The starting design is an 84-residue helical minibinder that sits against an ester cyclase from Pedosphaera parvula. All structures and binding outcomes here come from computation, and none has been measured.

Target: MRNGRTTLYNLMAKENATVVARWFEEVWNQGKVSTINELMAKDGLAYGLGAGPIHGPKGFLPFFQQIKSAFPDVNIKCEQFVTEGDLVATRWSATMTHGGHFLGKESTGKQVKTDGMSICRIRDGQILESWNNWDLHGVMQQLG

Starting design: SEFKRKLKEALRDMIALGDLTPEQLRALMAMAAEAVAGADDDPDDAPAVEIDEQVPEPLKLVYRGIFLLFLREKRERRERRERQ

Predicted structure:
């Protein structure tokens, strides 16, 4: 028999996973800038996406724009979620077409696949911290 | 909503088991309602939750769940108005 505290913890963990799922779908697959502002905490930090941590939604916007301009059709699938307390981990895969300038390479028109993992700490329905790793080396090899 | 239904169920169970009193629940609901009402109406900003660190962890989780519910309901009411 599940008690009320255990049910509440499981409910909140599930809701945290939906925040992360919405992030990938709405920000990356749908290109919704408003979701960046809704789901990333103003004091949030994202690691592993550039030379240093990204600070808040305003800091995230240039990274978002860089990716979307290079890969307008990026499509990310969250393959699995693992939750524990306020943490959500996801293994994800992405497909995209190289349709713009990216890291010194002009558009090649090539279809690329990559994957990655993200761990997100959720505070009250927002991503407070994220740690991200993705196979950028594999992307650059596919681009030639 | 499914979240609202399950949250109500969890809180009812906590009261029945003595982990939460009706007085505590009313106080936490009032705090959450005030916090959500004072939040910026800008759709690009979400309000922050501040909780006294001395509050026991189970009660903090109750508050956070209630806050999330009220925030979602405020957003849904705004979205309905904007569609009219």
């Amino acid at each position: 028999m599940r008690n009320g505290r255990t049910t509440l913890y499981n409910l909140m963990a599930k809701e945290n996973a939906t925040v992360v799922a919405r992030w990938f779908e709405e920000v990356w697959n749908q290109g919704k800038v408003s979701t960046i502002n809704e789901l990333m905490a103003k004091d949030g930090l994202a690691y592993g996406l550039g030379a240093g941590p990204i600070h808040g939604p305003k800091g995230f916007l240039p990274f978002f724009q860089q990716i979307k301009s290079a890969f307008p059709d990026v499509n990310i699938k969250c393959e699995q979620f693992v939750t524990e307390g306020d943490l959500v981990a996801t293994r994800w895969s992405a497909t995209m077409t190289h349709g713009g300038h990216f890291l010194g390479k002009e558009s090649t028109g090539k279809q690329v696949k990559t994957d990655g993992m993200s761990i997100c700490r959720i505070r009250d329905g927002q991503i407070l911290e994220s740690w991200n790793n993705w196979d950028l080396h594999g992307v650059m090899q596919q681009l030639g | 909503s499914e979240f609202k239904r399950k949250l109500k169920e969890a809180l009812r169970d906590m009261i029945a088991l003595g982990d939460l009193t009706p007085e505590q629940l009313r106080a936490l609901m009032a705090m959450a309602a005030e916090a959500v009402a004072g939040a910026d109406d800008d759709p690009d900003d979400a309000p922050a939750v501040e909780i006294d660190e001395q509050v026991p962890e189970p009660l903090k989780l109750v508050y956070r769940g209630i806050f999330l519910l009220f925030l979602r309901e405020k957003r849904e009411r705004r979205e309905r108005r904007e569609r009219q």

The binder's first and fourth helices meet a helix near the target's N-terminus, where binder Phe3, Leu7, Ala10 and Leu61 cover a hydrophobic patch formed by target Leu8, Leu11 and Met12. Around it, salt bridges reach target Arg5, Glu15, Glu38, Lys42 and Asp124. Each variant is made from the best design so far, the incumbent, and compared with it. All changes are in the binder.

## Variant 1: K6Q

Binder Lys6 rests on target Leu11, close to the like charge of target Lys14. With K6Q, predicted affinity is essentially unchanged, and the starting design stays. Glutamine keeps the Leu11 contact without the charge, which suggests that the repulsion costs little.

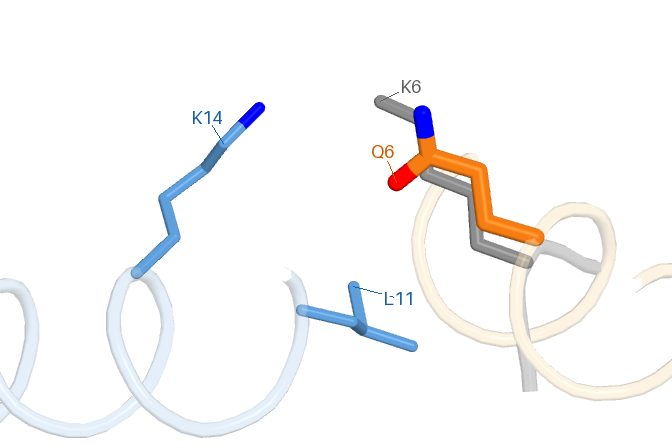
K6Q beside target Leu11 and Lys14, with the old side chain in gray, the new one in orange and target residues in blue. Only one of the repeated predictions is pictured each time, with dashes for its possible hydrogen bonds; the text counts only contacts that most of the models share.

## Variant 2: L7R, A46G and P47K

Binder Leu7 lies against target Leu11, while Ala46 and Pro47, in the binder's third helix, only graze the area around target Gln126. Predicted affinity falls sharply, and the variant cannot be placed reliably on the target. A charge at the hydrophobic patch is a plausible cause, though the other changes may also unsettle the binder's fold.

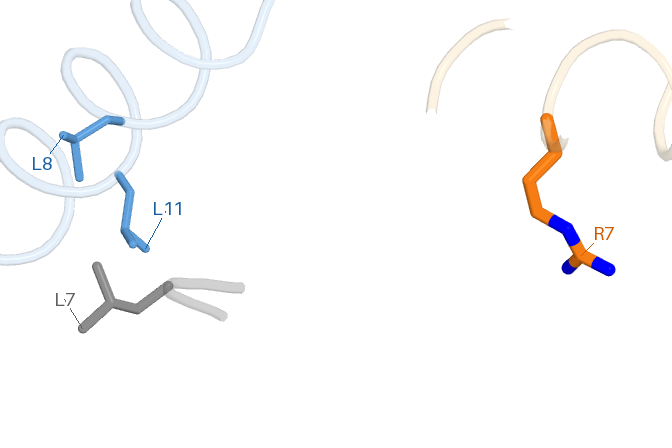
L7R, overlaid on the earlier design's pose, with target Leu8 and Leu11.

## Variant 3: L61S

Leu61, in the binder's fourth helix, nestles among target Leu8, Tyr9 and Met12. The serine variant is predicted to bind more weakly, and its position on the target becomes uncertain. A small polar side chain probably leaves this greasy surface poorly covered.

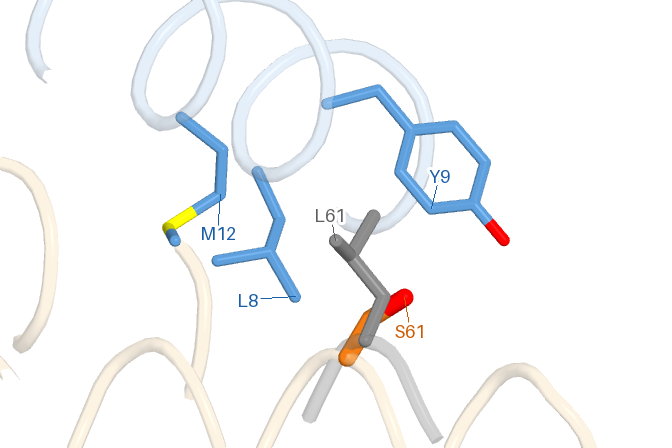
L61S with target Leu8, Tyr9 and Met12.

## Variant 4: D45R

This change reverses the charge of binder Asp45, which forms a salt bridge with target Lys42. The variant is level with the incumbent by the score and is not kept. Arg45 touches target Gln126 and hydrogen-bonds to the backbone of target Glu38, so either these contacts compensate or the bridge is worth little.

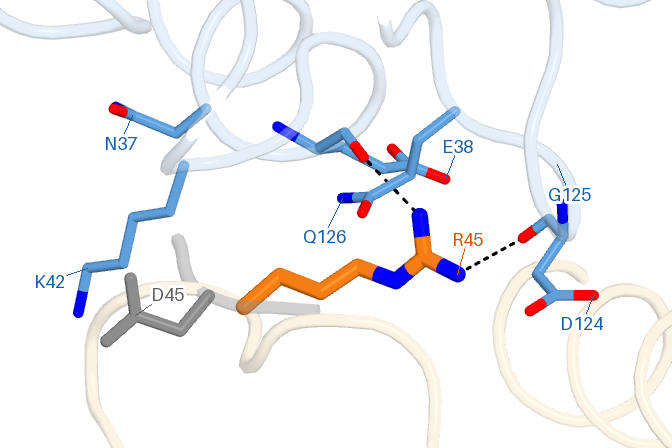
D45R with nearby target residues, including Glu38, Lys42 and Gln126.

## Variant 5: V62G

Binder Val62, in the fourth helix, only brushes target Leu8. Glycine brings a large predicted loss and leaves no dependable bound arrangement. So slight a contact does not explain this. Valine may support the binder's own core, and flexible glycine tends to destabilize helices.

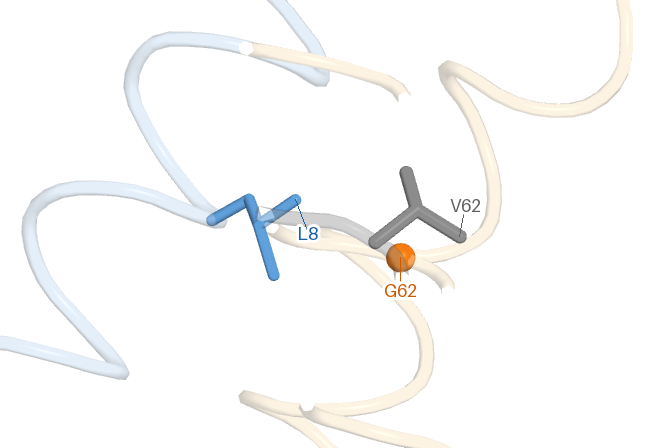
V62G, overlaid on the earlier design's pose, with target Leu8.

## Variant 6: L17E

Leu17, near the end of the binder's first helix, leans on target Asn3. With glutamate there, predicted affinity rises sharply, and this variant becomes the incumbent. Glu17 keeps the Asn3 contact and adds a hydrogen bond to the backbone of target Gly4. The bond need not be the cause, as simply removing a large hydrophobic group from a polar spot could account for the gain.

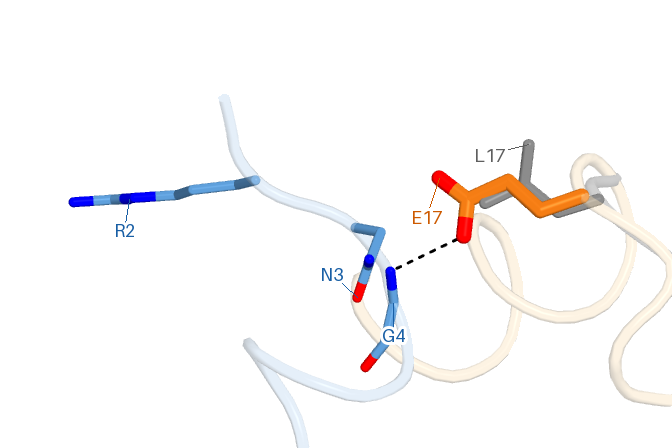
L17E with target Arg2, Asn3 and Gly4.

## Variant 7: K6I, L61D and R72P

Binder Lys6 touches target Leu11, Leu61 covers target Leu8, Tyr9 and Met12, and Arg72 pairs with target Glu15. Together the changes are predicted to weaken binding. Ile6 still meets Leu11, but Asp61 loses Tyr9, Pro72 has no lasting partner, and binder Phe3 slips off Met12. A charge on the hydrophobic patch and a proline in a helix are both plausible liabilities.

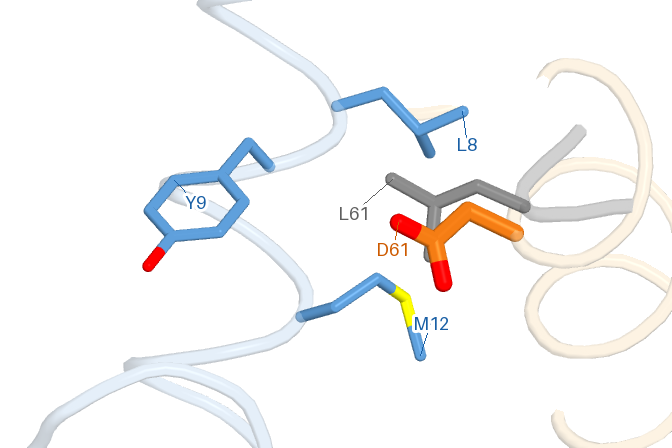
L61D with target Leu8, Tyr9 and Met12.

## Variant 8: A10T

Binder Ala10 fits against target Thr7 and Leu8. The threonine variant is inferior by the score. It retains those neighbors, but binder Met14 loses target Arg5 and binder Glu17 no longer rests on target Asn3. The bulkier, branched side chain may nudge the helices apart.

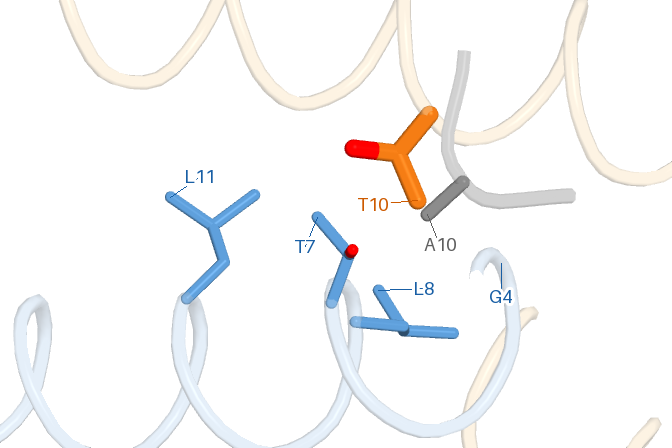
A10T with target Gly4, Thr7, Leu8 and Leu11.

## Variant 9: G65W

Gly65, in the binder's fourth helix, makes only glancing contact with target Met12. Tryptophan here is predicted to weaken binding greatly. Its ring reaches target Leu11, Met12 and Glu15, and new contacts appear elsewhere, but binder Phe3 and Leu61 both lose Met12. It seems to displace packing that already fits well.

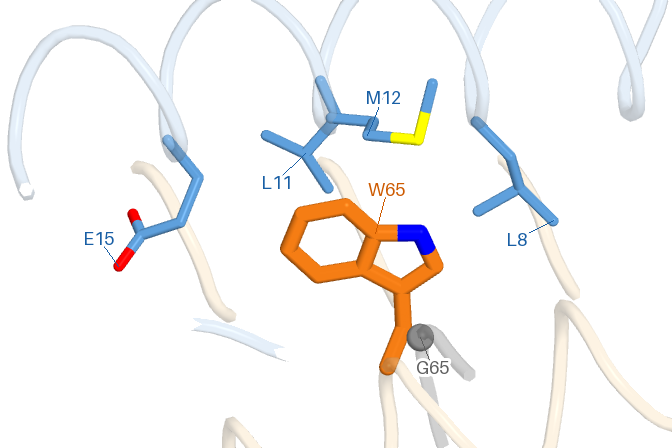
G65W with target Leu8, Leu11, Met12 and Glu15.

## Variant 10: F3N, D19E and V49N

Binder Phe3 spans target Leu11, Met12 and Glu15, Asp19 pairs with target Arg5, and Val49 touches target Asp124. The result is a predicted loss. Glu19 preserves the salt bridge, and the new asparagines at 3 and 49 hydrogen-bond to Glu15 and Asp124 respectively. These bonds may not repay the missing aromatic packing, and binder Arg64 also loses its bridge to Asp124.

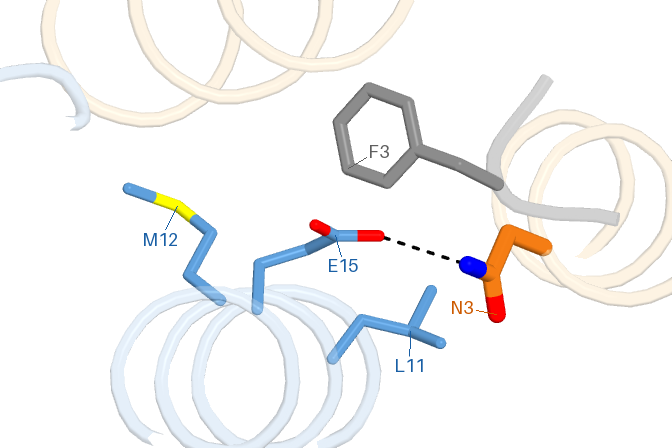
F3N with target Leu11, Met12 and Glu15.

## Variant 11: E17R, D45T and V49A

Binder Glu17 meets target Asn3 and Gly4, Asp45 pairs with target Lys42, and Val49 rests on target Asp124. This variant is predicted to bind much more weakly. Ala49 gains a backbone hydrogen bond to Asp124, but the Gly4 bond and Lys42 bridge disappear, and packing on target Arg5 and Thr7 thins. Arginine may be unwelcome near target Arg2 and Arg5, although its effect is not isolated.

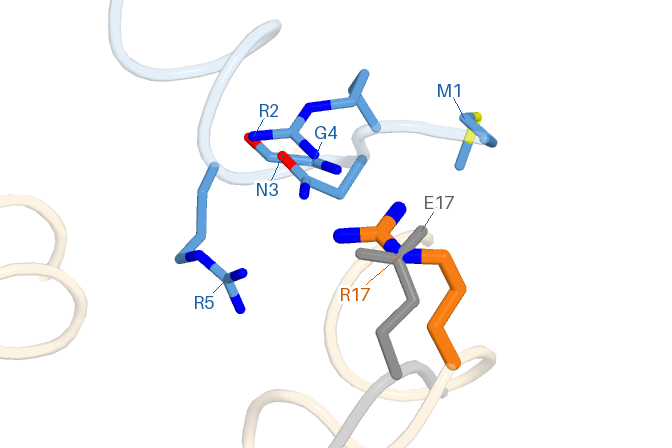
E17R with target residues Met1 through Arg5.

## Variant 12: A10M, D45Y and A46T

Binder Ala10 sits on target Thr7 and Leu8, Asp45 bridges to target Lys42, and Ala46 skims target Gln126. Predicted affinity falls steeply. Met10 keeps alanine's neighbors, Tyr45 finds no stable partner, and Thr46 makes only light contacts. Binder Met14 comes away from target Gly4 and Arg5, which echoes A10T and suggests crowding at position 10 as one cause.

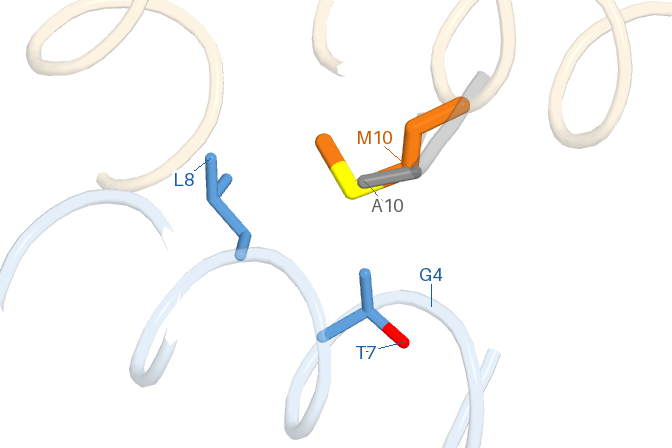
A10M with target Gly4, Thr7 and Leu8.

## Variant 13: M14K

Binder Met14 lies over target Gly4 and Arg5. The lysine variant is far inferior by the score, with no trustworthy placement on the target. Lysine is similar in length to methionine, but burying its charge beside Arg5 is probably costly.

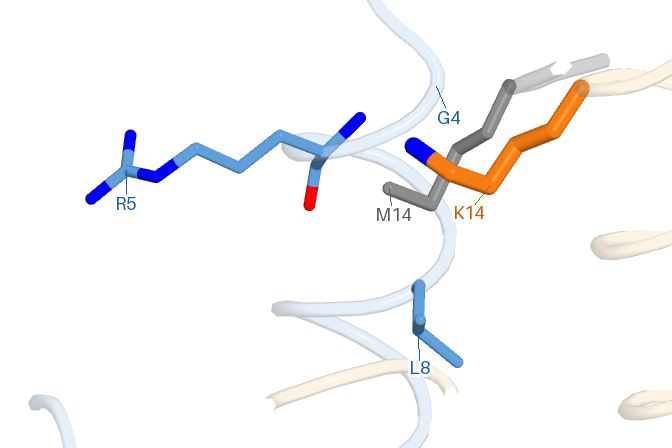
M14K with target Gly4, Arg5 and Leu8.

## Variant 14: V49R

Val49, in the binder's third helix, touches target Asp124. Arginine is predicted to strengthen binding, and V49R joins L17E in the incumbent. The longer side chain forms a salt bridge with target Asp43 and lies against target Leu128. That combination of charge pairing and packing appears to outweigh the lost bridge from binder Asp45 to target Lys42.

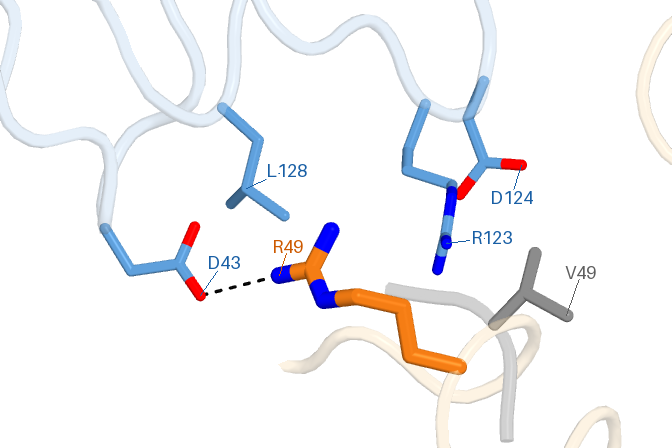
V49R with target Asp43, Arg123, Asp124 and Leu128, with the earlier binder overlaid on the variant's pose.

## Variant 15: F3M, K6Y and M14Y

On the binder's first helix, Phe3 covers target Leu11, Met12 and Glu15, Lys6 shares Leu11, and Met14 covers target Gly4 and Arg5. The predicted loss is large, and no clear binding mode emerges. Removing one ring and adding others elsewhere may spoil the shape of this face, but no single change can be blamed.

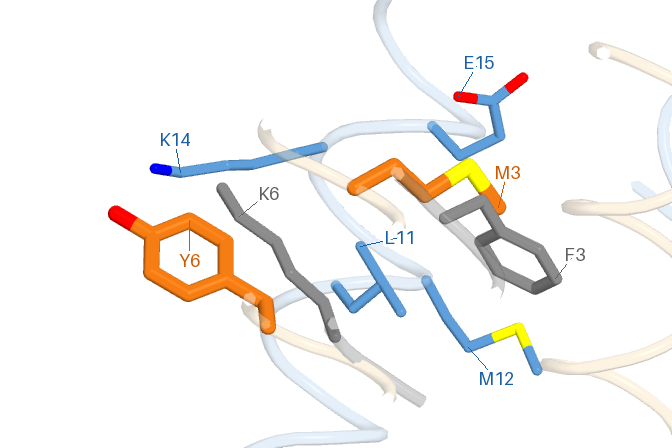
F3M and K6Y with target Leu11, Met12, Lys14 and Glu15.

## Variant 16: L61V, R64K and R72K

Binder Leu61 contacts target Leu8, Tyr9 and Met12, Arg64 now sits near the like charge of target Arg123, and Arg72 pairs with target Glu15. Predicted affinity holds about steady, and the incumbent stays. Val61 retains Leu8 and Tyr9, Lys64 grazes Met12, and Lys72 keeps the salt bridge. Preserving each side chain's chemical character seems sufficient here.

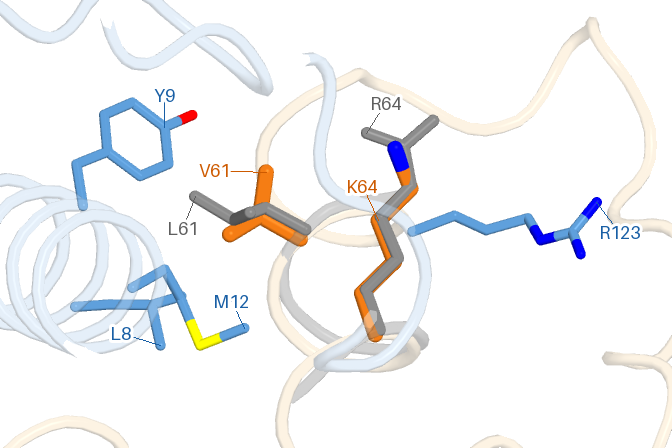
L61V and R64K with target Leu8, Tyr9, Met12 and Arg123.

## Variant 17: P43Q, D45N and D52E

Pro43, in a binder loop, touches target Lys42, while binder Asp45 and Asp52 have no consistent partners. The variant is predicted to bind more tightly, and all three changes enter the incumbent.

Gln43 rests on target Glu38 and makes a backbone hydrogen bond to target Gln126. Asn45 hydrogen-bonds to Gln126 and the backbone of target Asp124, and the longer Glu52 reaches target Arg123 for a salt bridge. This polar network is a likely source of the gain, though the credit cannot be divided.

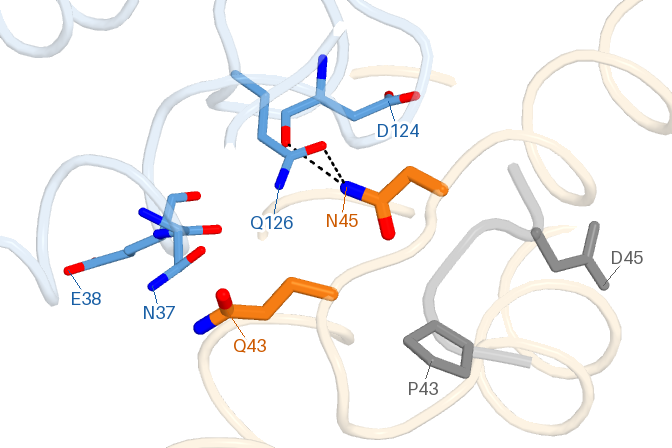
P43Q and D45N with target Asn37, Glu38, Asp124 and Gln126, with the earlier binder overlaid on the variant's pose.

## Variant 18: V62I

Binder Val62 is just within reach of target Leu8. Isoleucine gives no clear predicted gain or loss and is not adopted. Both Ile62 and binder Met14 now press against Leu8, while binder Asn45 loses its bond to the backbone of target Asp124. The position appears to tolerate a little more hydrophobic bulk without profiting from it.

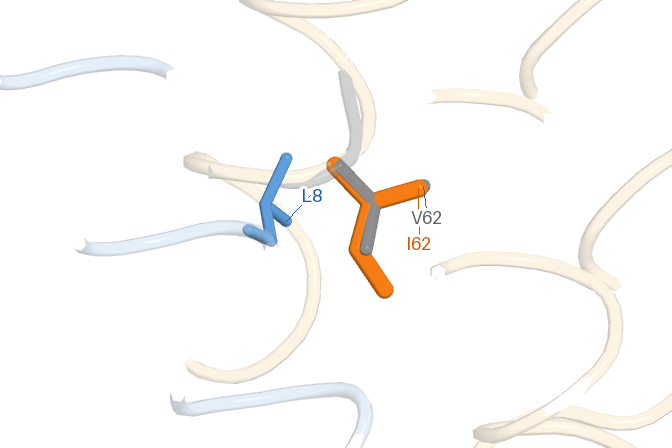
V62I with target Leu8.

## Variant 19: E17A

Binder Glu17 touches target Asn3 and hydrogen-bonds to the backbone of target Gly4. The alanine variant is predicted to bind about as tightly, so Glu17 stays. Ala17 makes no persistent target contact, implying that the hydrogen bond is dispensable, at least in this incumbent. The earlier gain from L17E may owe more to losing leucine than to gaining glutamate.

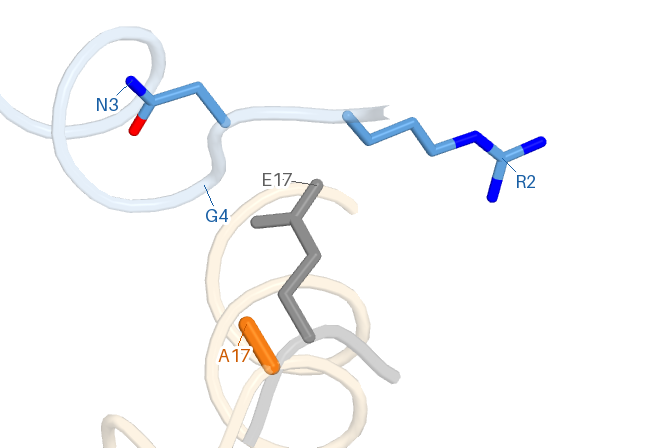
E17A with target Arg2, Asn3 and Gly4.

## The final design and what the target favors

The best design is variant 17, which carries L17E, P43Q, D45N, V49R and D52E. It is predicted to bind far more tightly than the start, and its interface is modelled with confidence.

Final design: SEFKRKLKEALRDMIAEGDLTPEQLRALMAMAAEAVAGADDDQDNAPAREIEEQVPEPLKLVYRGIFLLFLREKRERRERRERQ

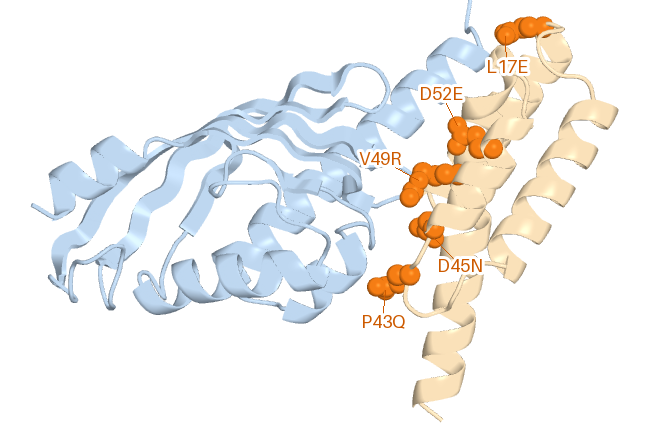
The final complex, with the target in pale blue, the binder in pale orange and side chains that differ from the start as orange spheres.

The predictions favor a close hydrophobic fit over target Leu8, Leu11 and Met12, supplied by binder Phe3, Leu7 and an aliphatic residue at 61, with a small Ala10 and an uncharged Met14 continuing along the target helix. Binder position 62 suits valine or isoleucine, and 65 does far better as glycine than as tryptophan.

Around this patch, they favor complementary polar groups: binder Arg49 facing target Asp43 and, taken together, binder Gln43, Asn45 and Glu52 along target Arg123 to Gln126. The best design also retains an acid at 19 for target Arg5 and bases at 72 and 75 for target Glu15 and Glu38. Position 17 accepts glutamate or alanine.

The choices to avoid, by these predictions, are leucine at 17, extra bulk at 10 or 65, lysine at 14, glycine at 62, and polar or charged replacements for the residues that cover the hydrophobic patch.